# Fitting a nanobody to a DUF4224 protein

One glutamine on a target helix met three residues of the starting nanobody at once: a leucine, a phenylalanine and a serine. It belonged to a DUF4224 domain-containing protein from Comamonadaceae.

Target sequence: MSEYLSNAELHQLTGYARSAEQTAWLKFRSIPHKQDGSRVIVSRVHVQSWLEGKPVLARAGMNVAAIR

Starting nanobody: EVQLVESGGGVVQPGRSLRLSCAASGFTFSSSLMHWVRQAPGKGLEWIGNIFSGGGTFYNPSLKSLVTISRDDSTNTLYLQMNSLRAEDTAIYYCARLPGLNLDPGAAGSYWGKGTLVTVSS

Co-folded model of the target and the binder:
């Protein structure tokens, strides 16, 4: 189990493949990260810490539709 | 069309274990970050955890000792194993594919199953 998110994991987490957009995503959420060339380095510990601070949204019933 | 269908819910006695399944179709499951979320009666959504395409997981710290998320990419199926169930685990359990970890059910690009009800009752 790697200490840092892989490139694939970071892409999945942020929804972005490009490092500039990944950096912006992390910066907006105050998740510590470093840039090494075109690669963005993010630790699992910091992602877990951010998840622990995220509030649970309350919604009764859910409308889930297929999206093209 | 993206579809997520949960199954395996039902009435179970306290202390028992239960494994939920989520059948996925309409997208590339093997490259997707997947989540489990639950909603107890009268309460808000509670995030349980997620699993990356490579198998890495993050869990809600309050549930970490009780749950395990796994996936089988050959069958496009997401699993939630729950152990030592208690009455407070009574909830509708949803699998979801969420953009940027956004739990808002109305968020663009989010896909949720219809849920499967788990009732823990003696």
């Amino acid at each position: 189990m790697s200490e840092y998110l892989s490139n694939a994991e970071l892409h999945q987490l942020t929804g972005y493949a490009r490092s500039a957009e990944q950096t912006a995503w992390l910066k907006f959420r105050s998740i510590p990260h470093k840039q090494d060339g075109s690669r963005v380095i993010v630790s699992r510990v910091h992602v877990q810490s951010w998840l622990e601070g995220k509030p649970v949204l309350a919604r009764a019933g859910m409308n889930v539709a297929a999206i093209r | 069309e993206v579809q997520l269908v949960e199954s395996g819910g039902g009435v179970v006695q306290p202390g028992r274990s239960l494994r939920l399944s989520c059948a996925a179709s309409g997208f590339t499951f093997s490259s997707s970050l997947m989540h489990w979320v639950r909603q107890a009666p009268g309460k808000g959504l509670e995030w349980i955890g997620n699993i990356f395409s490579g198998g890495g997981t993050f869990y809600n710290p309050s549930l970490k000792s009780l749950v395990t998320i796994s996936r089988d990419d050959s069958t496009n199926t997401l699993y939630l194993q729950m152990n030592s169930l208690r009455a407070e685990d009574t909830a509708i359990y949803y699998c979801a594919r969420l953009p940027g970890l956004n739990l808002d059910p109305g968020a663009a690009g989010s896909y949720w199953g219809k849920g499967t009800l788990v009732t823990v009752s003696s």

Every structure and binding outcome here was predicted, not measured. Each mutant was built on the running best and compared with it. All mutations were in the binder's three recognition loops, CDR1 to CDR3, and residues are numbered sequentially along each chain, not by an antibody scheme.

## 1. Aspartate 104 to proline

Asp104 in CDR3 grazed the target's Leu57 and Arg59. The bottom line on proline was essentially unchanged predicted binding, so the starting design stayed. Pro104 made no lasting contact, although the binder shifted and its Leu45 met target Ala58.

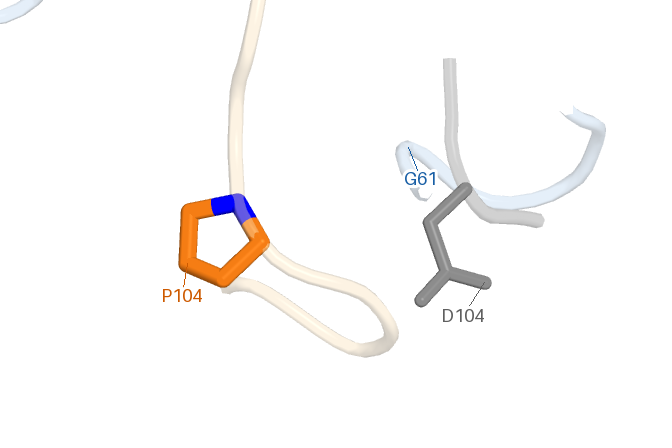
Aspartate 104 to proline near target Gly61, with the old binder overlaid on the new pose, the old side chain gray, the new orange and the target blue. Here and below, any dashes link polar atoms that lie close in one sampled model; the text follows the consensus of the predictions, so the two can differ.

## 2. Serine 31 to asparagine

Ser31 in CDR1 brushed target Gln12. The asparagine mutant was predicted to bind about as strongly and was not kept. Asn31 remained just as peripheral, while a shift brought binder Trp47 against target Leu57.

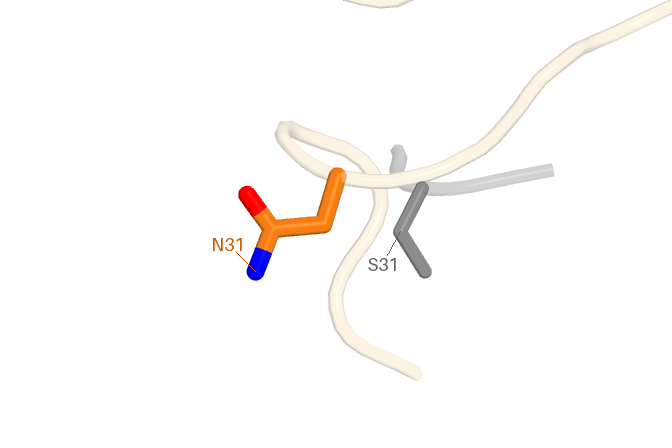
Serine 31 to asparagine, with no target residue close enough to draw.

## 3. Serine 53 to arginine

Ser53 in CDR2 hydrogen-bonded to target Gln12 through both backbone and side chain. Arginine was flagged for a large predicted loss of affinity. No reliable binding arrangement emerged, perhaps because so long a side chain could not fit where a small hydroxyl had bonded.

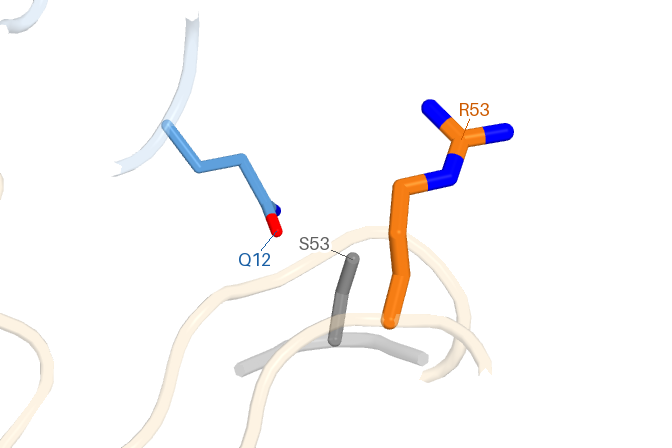
Serine 53 to arginine beside target Gln12.

## 4. Glycine 56 to glutamate

Gly56 in CDR2 lay just within reach of target Glu9. The computed verdict on glutamate was worsened binding. Its placement was uncertain, but repulsion between two negative charges was a plausible cause.

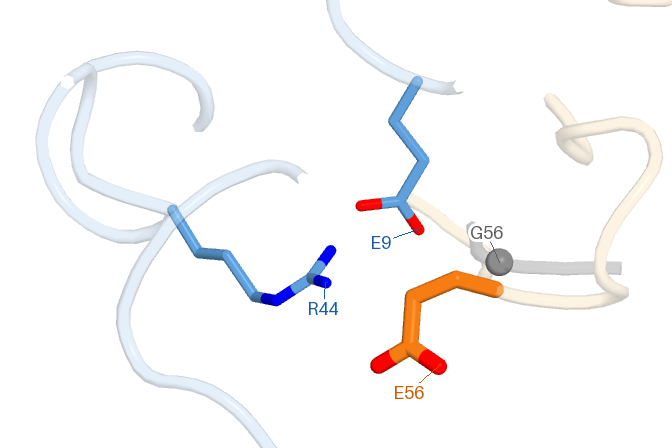
Glycine 56 to glutamate with target Glu9 and Arg44.

## 5. Phenylalanine 58 to asparagine

Phe58 in CDR2 rested on the target's helical Arg44, Val47, Gln48 and Leu51. Were the binder to take on asparagine, the expected result would be a large loss of binding. The mutant could not be placed confidently; a small polar amide probably covered this largely greasy surface poorly.

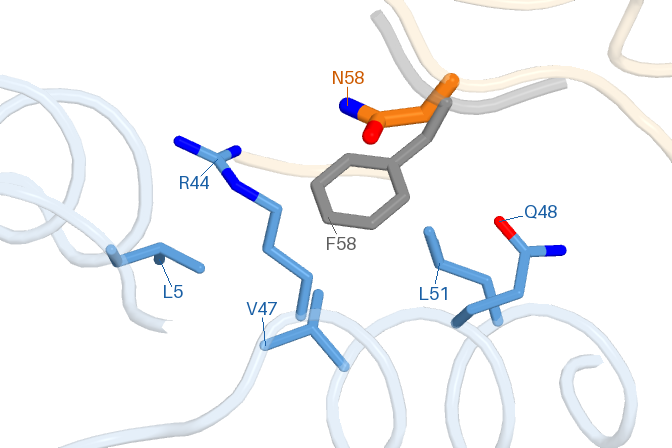
Phenylalanine 58 to asparagine, overlaid on the earlier pose, with target Leu5, Arg44, Val47, Gln48 and Leu51.

## 6. Phenylalanine 52 to methionine

Phe52 in CDR2 pressed against target Glu9, Gln12 and Leu13. Methionine here yielded a far looser predicted binder, with no dependable pose. Both side chains are hydrophobic, so the ring's flat, rigid shape likely mattered.

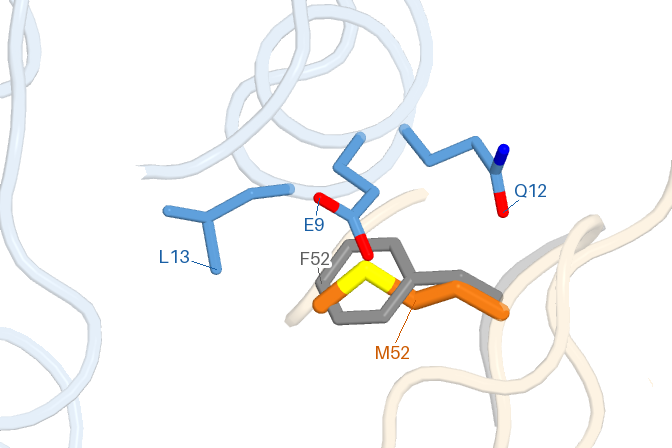
Phenylalanine 52 to methionine with target Glu9, Gln12 and Leu13.

## 7. Phenylalanine 58 to leucine

Phe58 covered target Arg44, Val47, Gln48 and Leu51. For leucine, the bottom line was little change in predicted binding, and phenylalanine stayed. Leu58 lost Leu51 but held the others, and binder Pro61 reached Gln48 in a shifted pose. A smaller hydrophobic residue apparently sufficed in this setting.

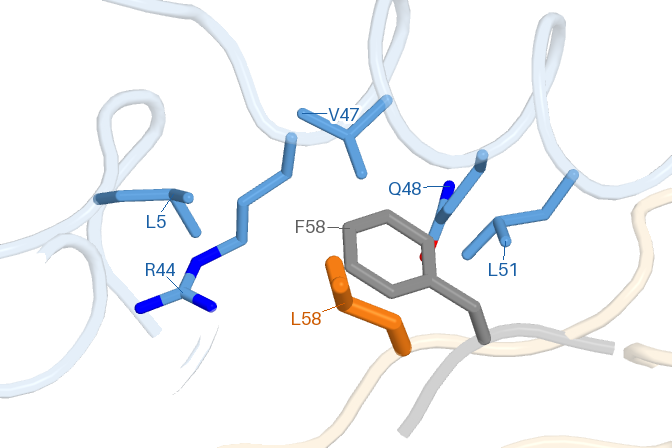
Phenylalanine 58 to leucine with target Leu5, Arg44, Val47, Gln48 and Leu51.

## 8. Mutations at 52, 101, 102 and 111

This mutant combined phenylalanine 52 to arginine with three CDR3 mutations: leucine 101 to tryptophan, asparagine 102 to tyrosine and tyrosine 111 to alanine. Phe52 lay on target Glu9, Gln12 and Leu13. Leu101 touched target Leu13, Trp50 and Leu51, and its backbone bonded to Lys54. Asn102 skimmed target Leu57, and Tyr111 had no regular partner.

The mutant was expected to bind far less strongly. No trustworthy pose emerged. Disturbing two hydrophobic contacts may have been responsible, but no single mutation could be blamed.

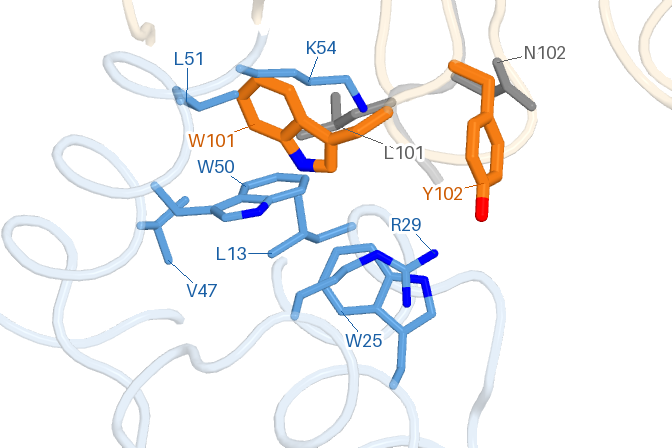
Leucine 101 to tryptophan and asparagine 102 to tyrosine, overlaid on the earlier pose, with target residues including Leu13, Trp25, Arg29 and Trp50.

## 9. Glycine 54 to serine

Gly54 in CDR2 had no consistent target contact. Serine was flagged for a predicted affinity gain and joined the running best. In an adjusted pose, Ser54 nestled against target Glu9 and hydrogen-bonded to it. Offering that carboxylate a hydroxyl partner probably explained the gain.

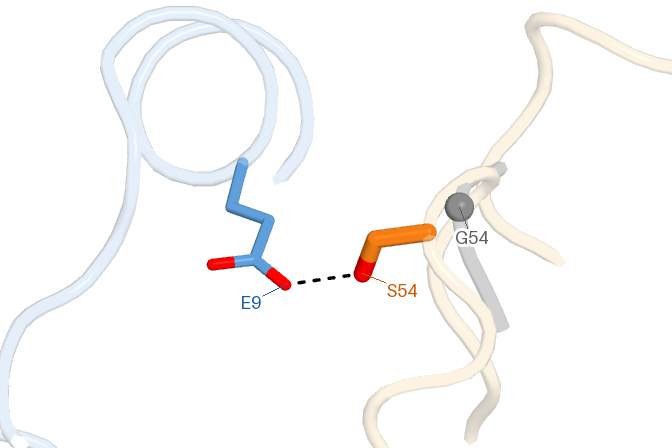
Glycine 54 to serine beside target Glu9.

## 10. Serine 54 to histidine

Ser54 touched and hydrogen-bonded to target Glu9. The verdict on histidine was poorer predicted binding. His54 lost that contact, and binder Phe52 slipped off target Leu13, suggesting that the ring was too bulky for this spot.

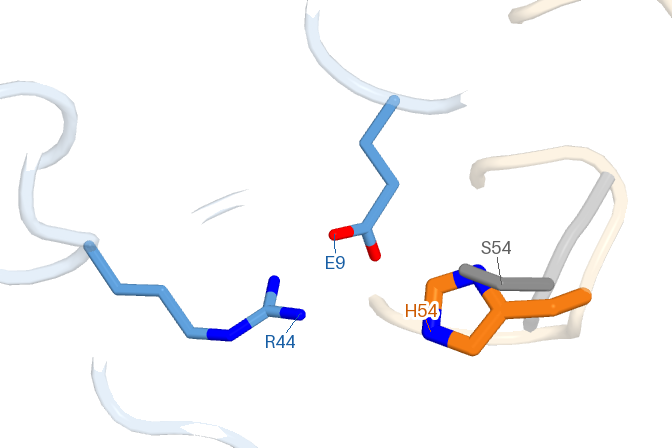
Serine 54 to histidine with target Glu9 and Arg44.

## 11. Mutations at 31, 56, 58 and 105

Serine 31 to glycine came with glycine 56 to serine, phenylalanine 58 to asparagine and proline 105 to serine. On the target, Ser31 had brushed Gln12, Gly56 had grazed Met1 and Glu9, Phe58 had covered the Val47 patch, and CDR3's Pro105 had met Met62.

Were the binder to adopt all four, predicted binding would fall. Asn58 retained only target Leu51, Ser105 lost contact, and binder Ser54 stopped packing against Glu9. These losses seemingly outweighed Ser56 settling on target Met1 and a new backbone bond from binder Gly100 to target Leu13.

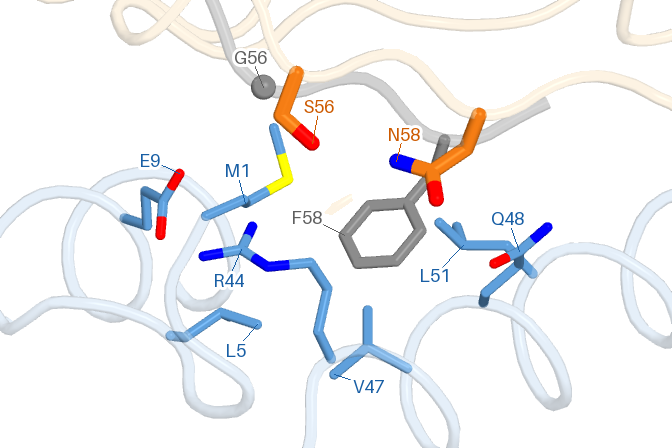
Phenylalanine 58 to asparagine and glycine 56 to serine, with target residues including Met1, Glu9, Val47 and Leu51.

## 12. Mutations at 54, 56, 58 and 105

Here serine 54 to glycine accompanied glycine 56 to serine, phenylalanine 58 to asparagine and proline 105 to serine. Ser54 had bonded to target Glu9, and the others had the original contacts just described.

Together they yielded a much looser predicted binder that could not be positioned reliably. The steeper fall fitted a useful role for Ser54, although this mutant also differed from the previous one at position 31.

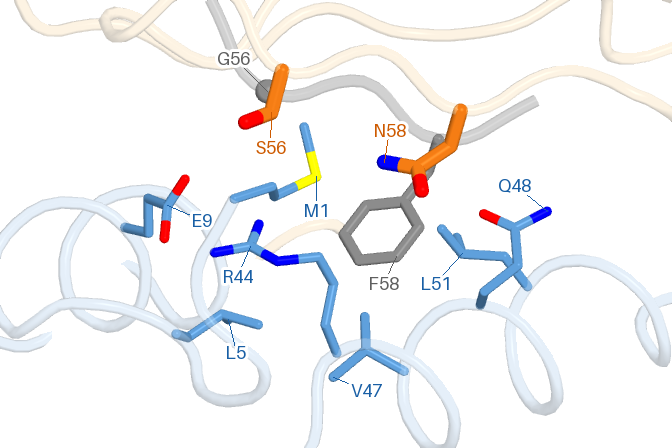
Phenylalanine 58 to asparagine and glycine 56 to serine, with target residues including Met1, Glu9, Arg44 and Leu51.

## 13. Phenylalanine 52 to tyrosine

Phe52 sat against target Glu9, Gln12 and Leu13. The bottom line on tyrosine was far poorer predicted binding. With no reliable pose the cause was uncertain, but a snug site may have had no room for the added hydroxyl.

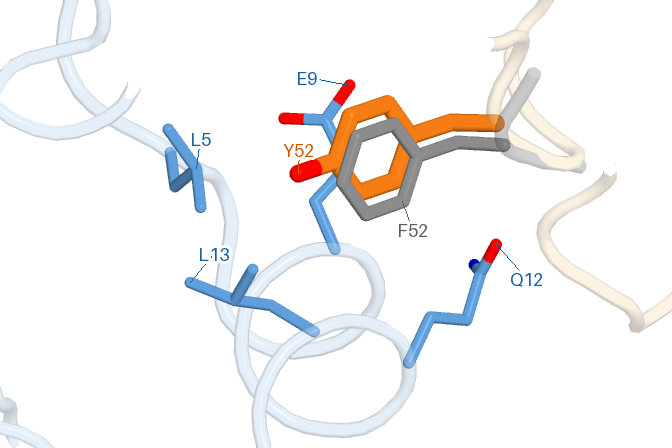
Phenylalanine 52 to tyrosine with target Leu5, Glu9, Gln12 and Leu13.

## 14. Phenylalanine 58 to leucine, with Ser54

Phe58 still covered target Arg44, Val47, Gln48 and Leu51. The leucine mutant was predicted to bind far less strongly and lacked a convincing pose. The same mutation had been neutral with Gly54, so the pose adopted with Ser54 may have depended more on the full ring.

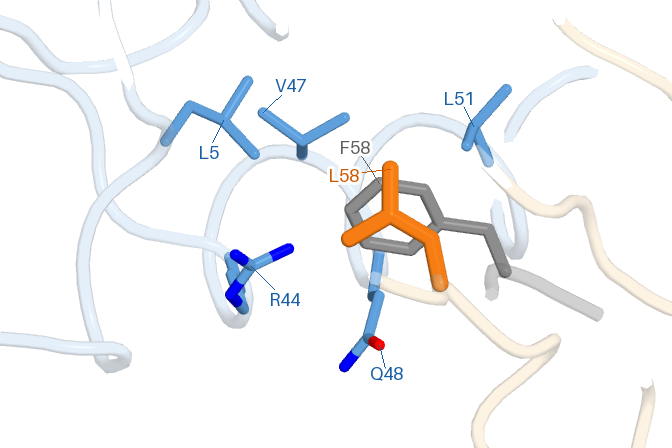
Phenylalanine 58 to leucine with target Leu5, Arg44, Val47, Gln48 and Leu51.

## 15. Mutations at 33, 59, 99 and 104

This mutant carried leucine 33 to histidine, tyrosine 59 to phenylalanine, proline 99 to lysine and aspartate 104 to proline. Leu33 in CDR1 leaned on target Gln12, and the backbone of Tyr59 in CDR2 bonded to target Gln48. Neither CDR3 residue made lasting contact.

The set was flagged for a large predicted affinity gain and became the running best. In a shifted pose, His33 kept the Gln12 packing and added a hydrogen bond to its backbone. Phe59 only skimmed Gln48 and Leu51, while Lys99 and Pro104 had no steady partners. The new bond or a reshaped CDR3 may have helped, but the credit could not be divided.

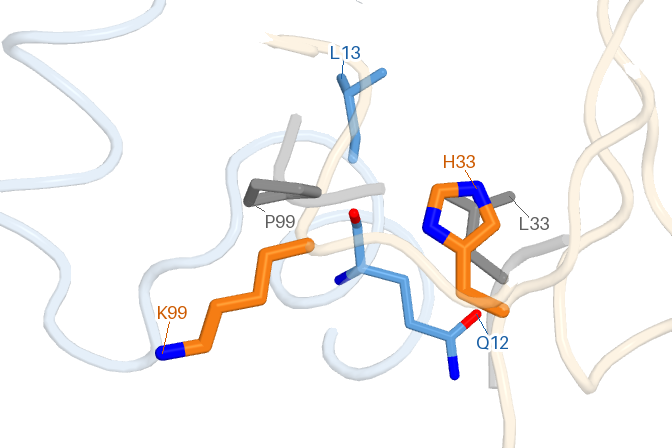
Leucine 33 to histidine and proline 99 to lysine with target Gln12 and Leu13.

## 16. Phenylalanine 59 to tryptophan

Phe59 made light contact with target Gln48 and Leu51. The computed verdict on tryptophan was much worse binding. The pose moved, and Trp59 lay against Gln48 and bonded to it through its own backbone. These added contacts did not explain the loss.

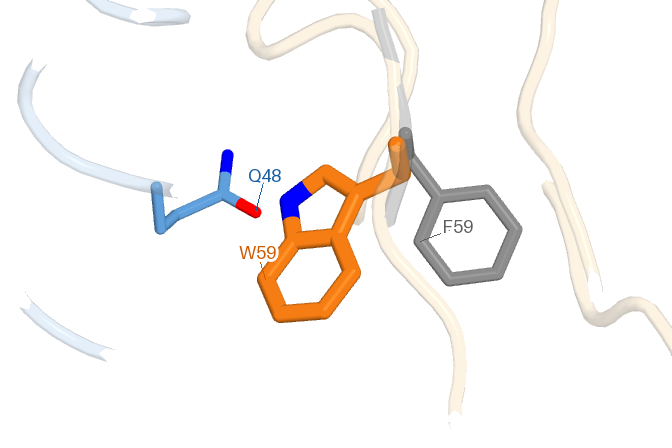
Phenylalanine 59 to tryptophan beside target Gln48.

## 17. Histidine 33 to phenylalanine

His33 touched target Gln12 and bonded to its backbone. With phenylalanine in its place, the predicted result was improved binding, making this the running best.

Phe33 gave up the bond but reached both Gln12 and Leu13, probably because a nonpolar ring suited the leucine. The framework also gained contacts as the pose shifted: binder Gln39 bonded to the backbone of target Met62, while binder Leu45 paired backbones with target Ala58 and touched Val64.

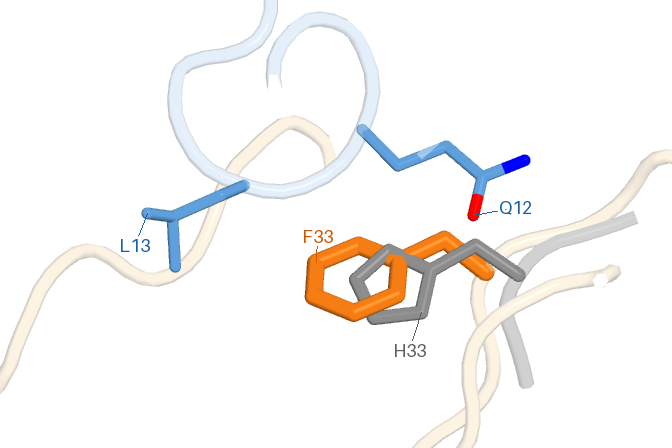
Histidine 33 to phenylalanine with target Gln12 and Leu13.

## 18. Leucine 101 to tryptophan

Leu101 in CDR3 rested on target Leu13 and Trp50 and shared a backbone hydrogen bond with Leu13. Tryptophan here yielded a looser predicted binder. It kept those contacts and added target Trp25, Leu51 and Ala58, bonding to the backbone of the last. However, the newly gained Gln39 and Leu45 contacts vanished, suggesting that the big ring displaced the framework.

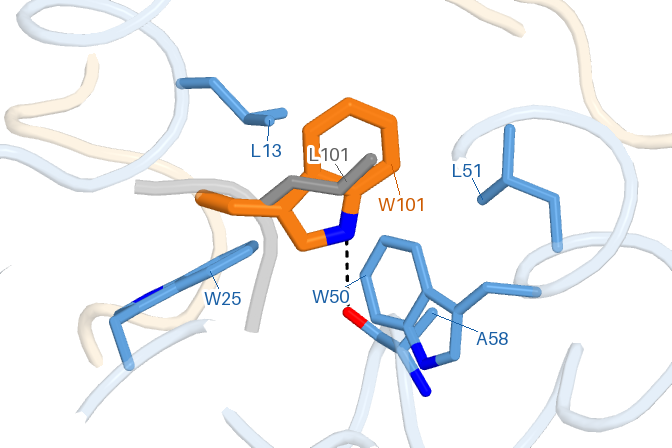
Leucine 101 to tryptophan with target Leu13, Trp25, Trp50, Leu51 and Ala58.

## What this target wants

The best design overall was mutant 17, predicted to bind far better than the start. It carried forward Phe33, Ser54, Phe59, Lys99 and Pro104.

Final nanobody: EVQLVESGGGVVQPGRSLRLSCAASGFTFSSSFMHWVRQAPGKGLEWIGNIFSSGGTFFNPSLKSLVTISRDDSTNTLYLQMNSLRAEDTAIYYCARLKGLNLPPGAAGSYWGKGTLVTVSS

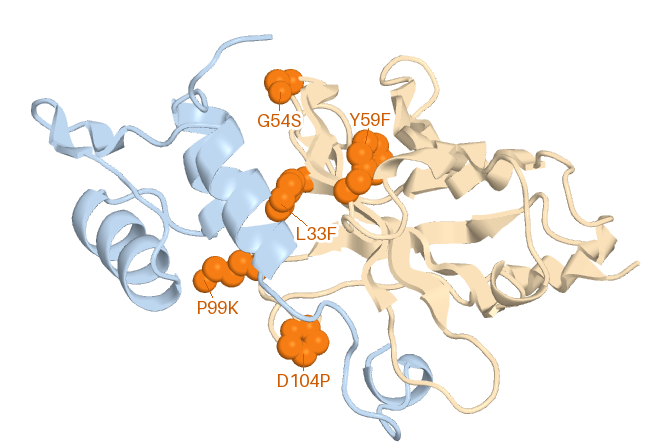
The final complex, with the target pale blue, the binder pale orange and side chains that differ from the start as orange spheres.

The predictions favored phenylalanines at binder positions 33 and 52 against target Gln12 and Leu13, with small serines at 53 and 54 hydrogen-bonding to Gln12 and Glu9. They also favored phenylalanine at 58 over target Leu5, Arg44, Val47 and Leu51, and a moderately sized leucine at 101 against Leu13 and Trp50. Around this core, binder Asn102 bonded to target Trp25 and Arg29, and framework residues including Gln39, Leu45, Trp47 and Trp112 held the target's C-terminal stretch.

The predictions argued against bulky residues at 53 and 54, glutamate at 56, tryptophan at 59 or 101, and even conservative replacements for Phe52 or, with Ser54 present, Phe58. Extra contacts at one position were a poor guide on their own, because the rest of the interface could move in response.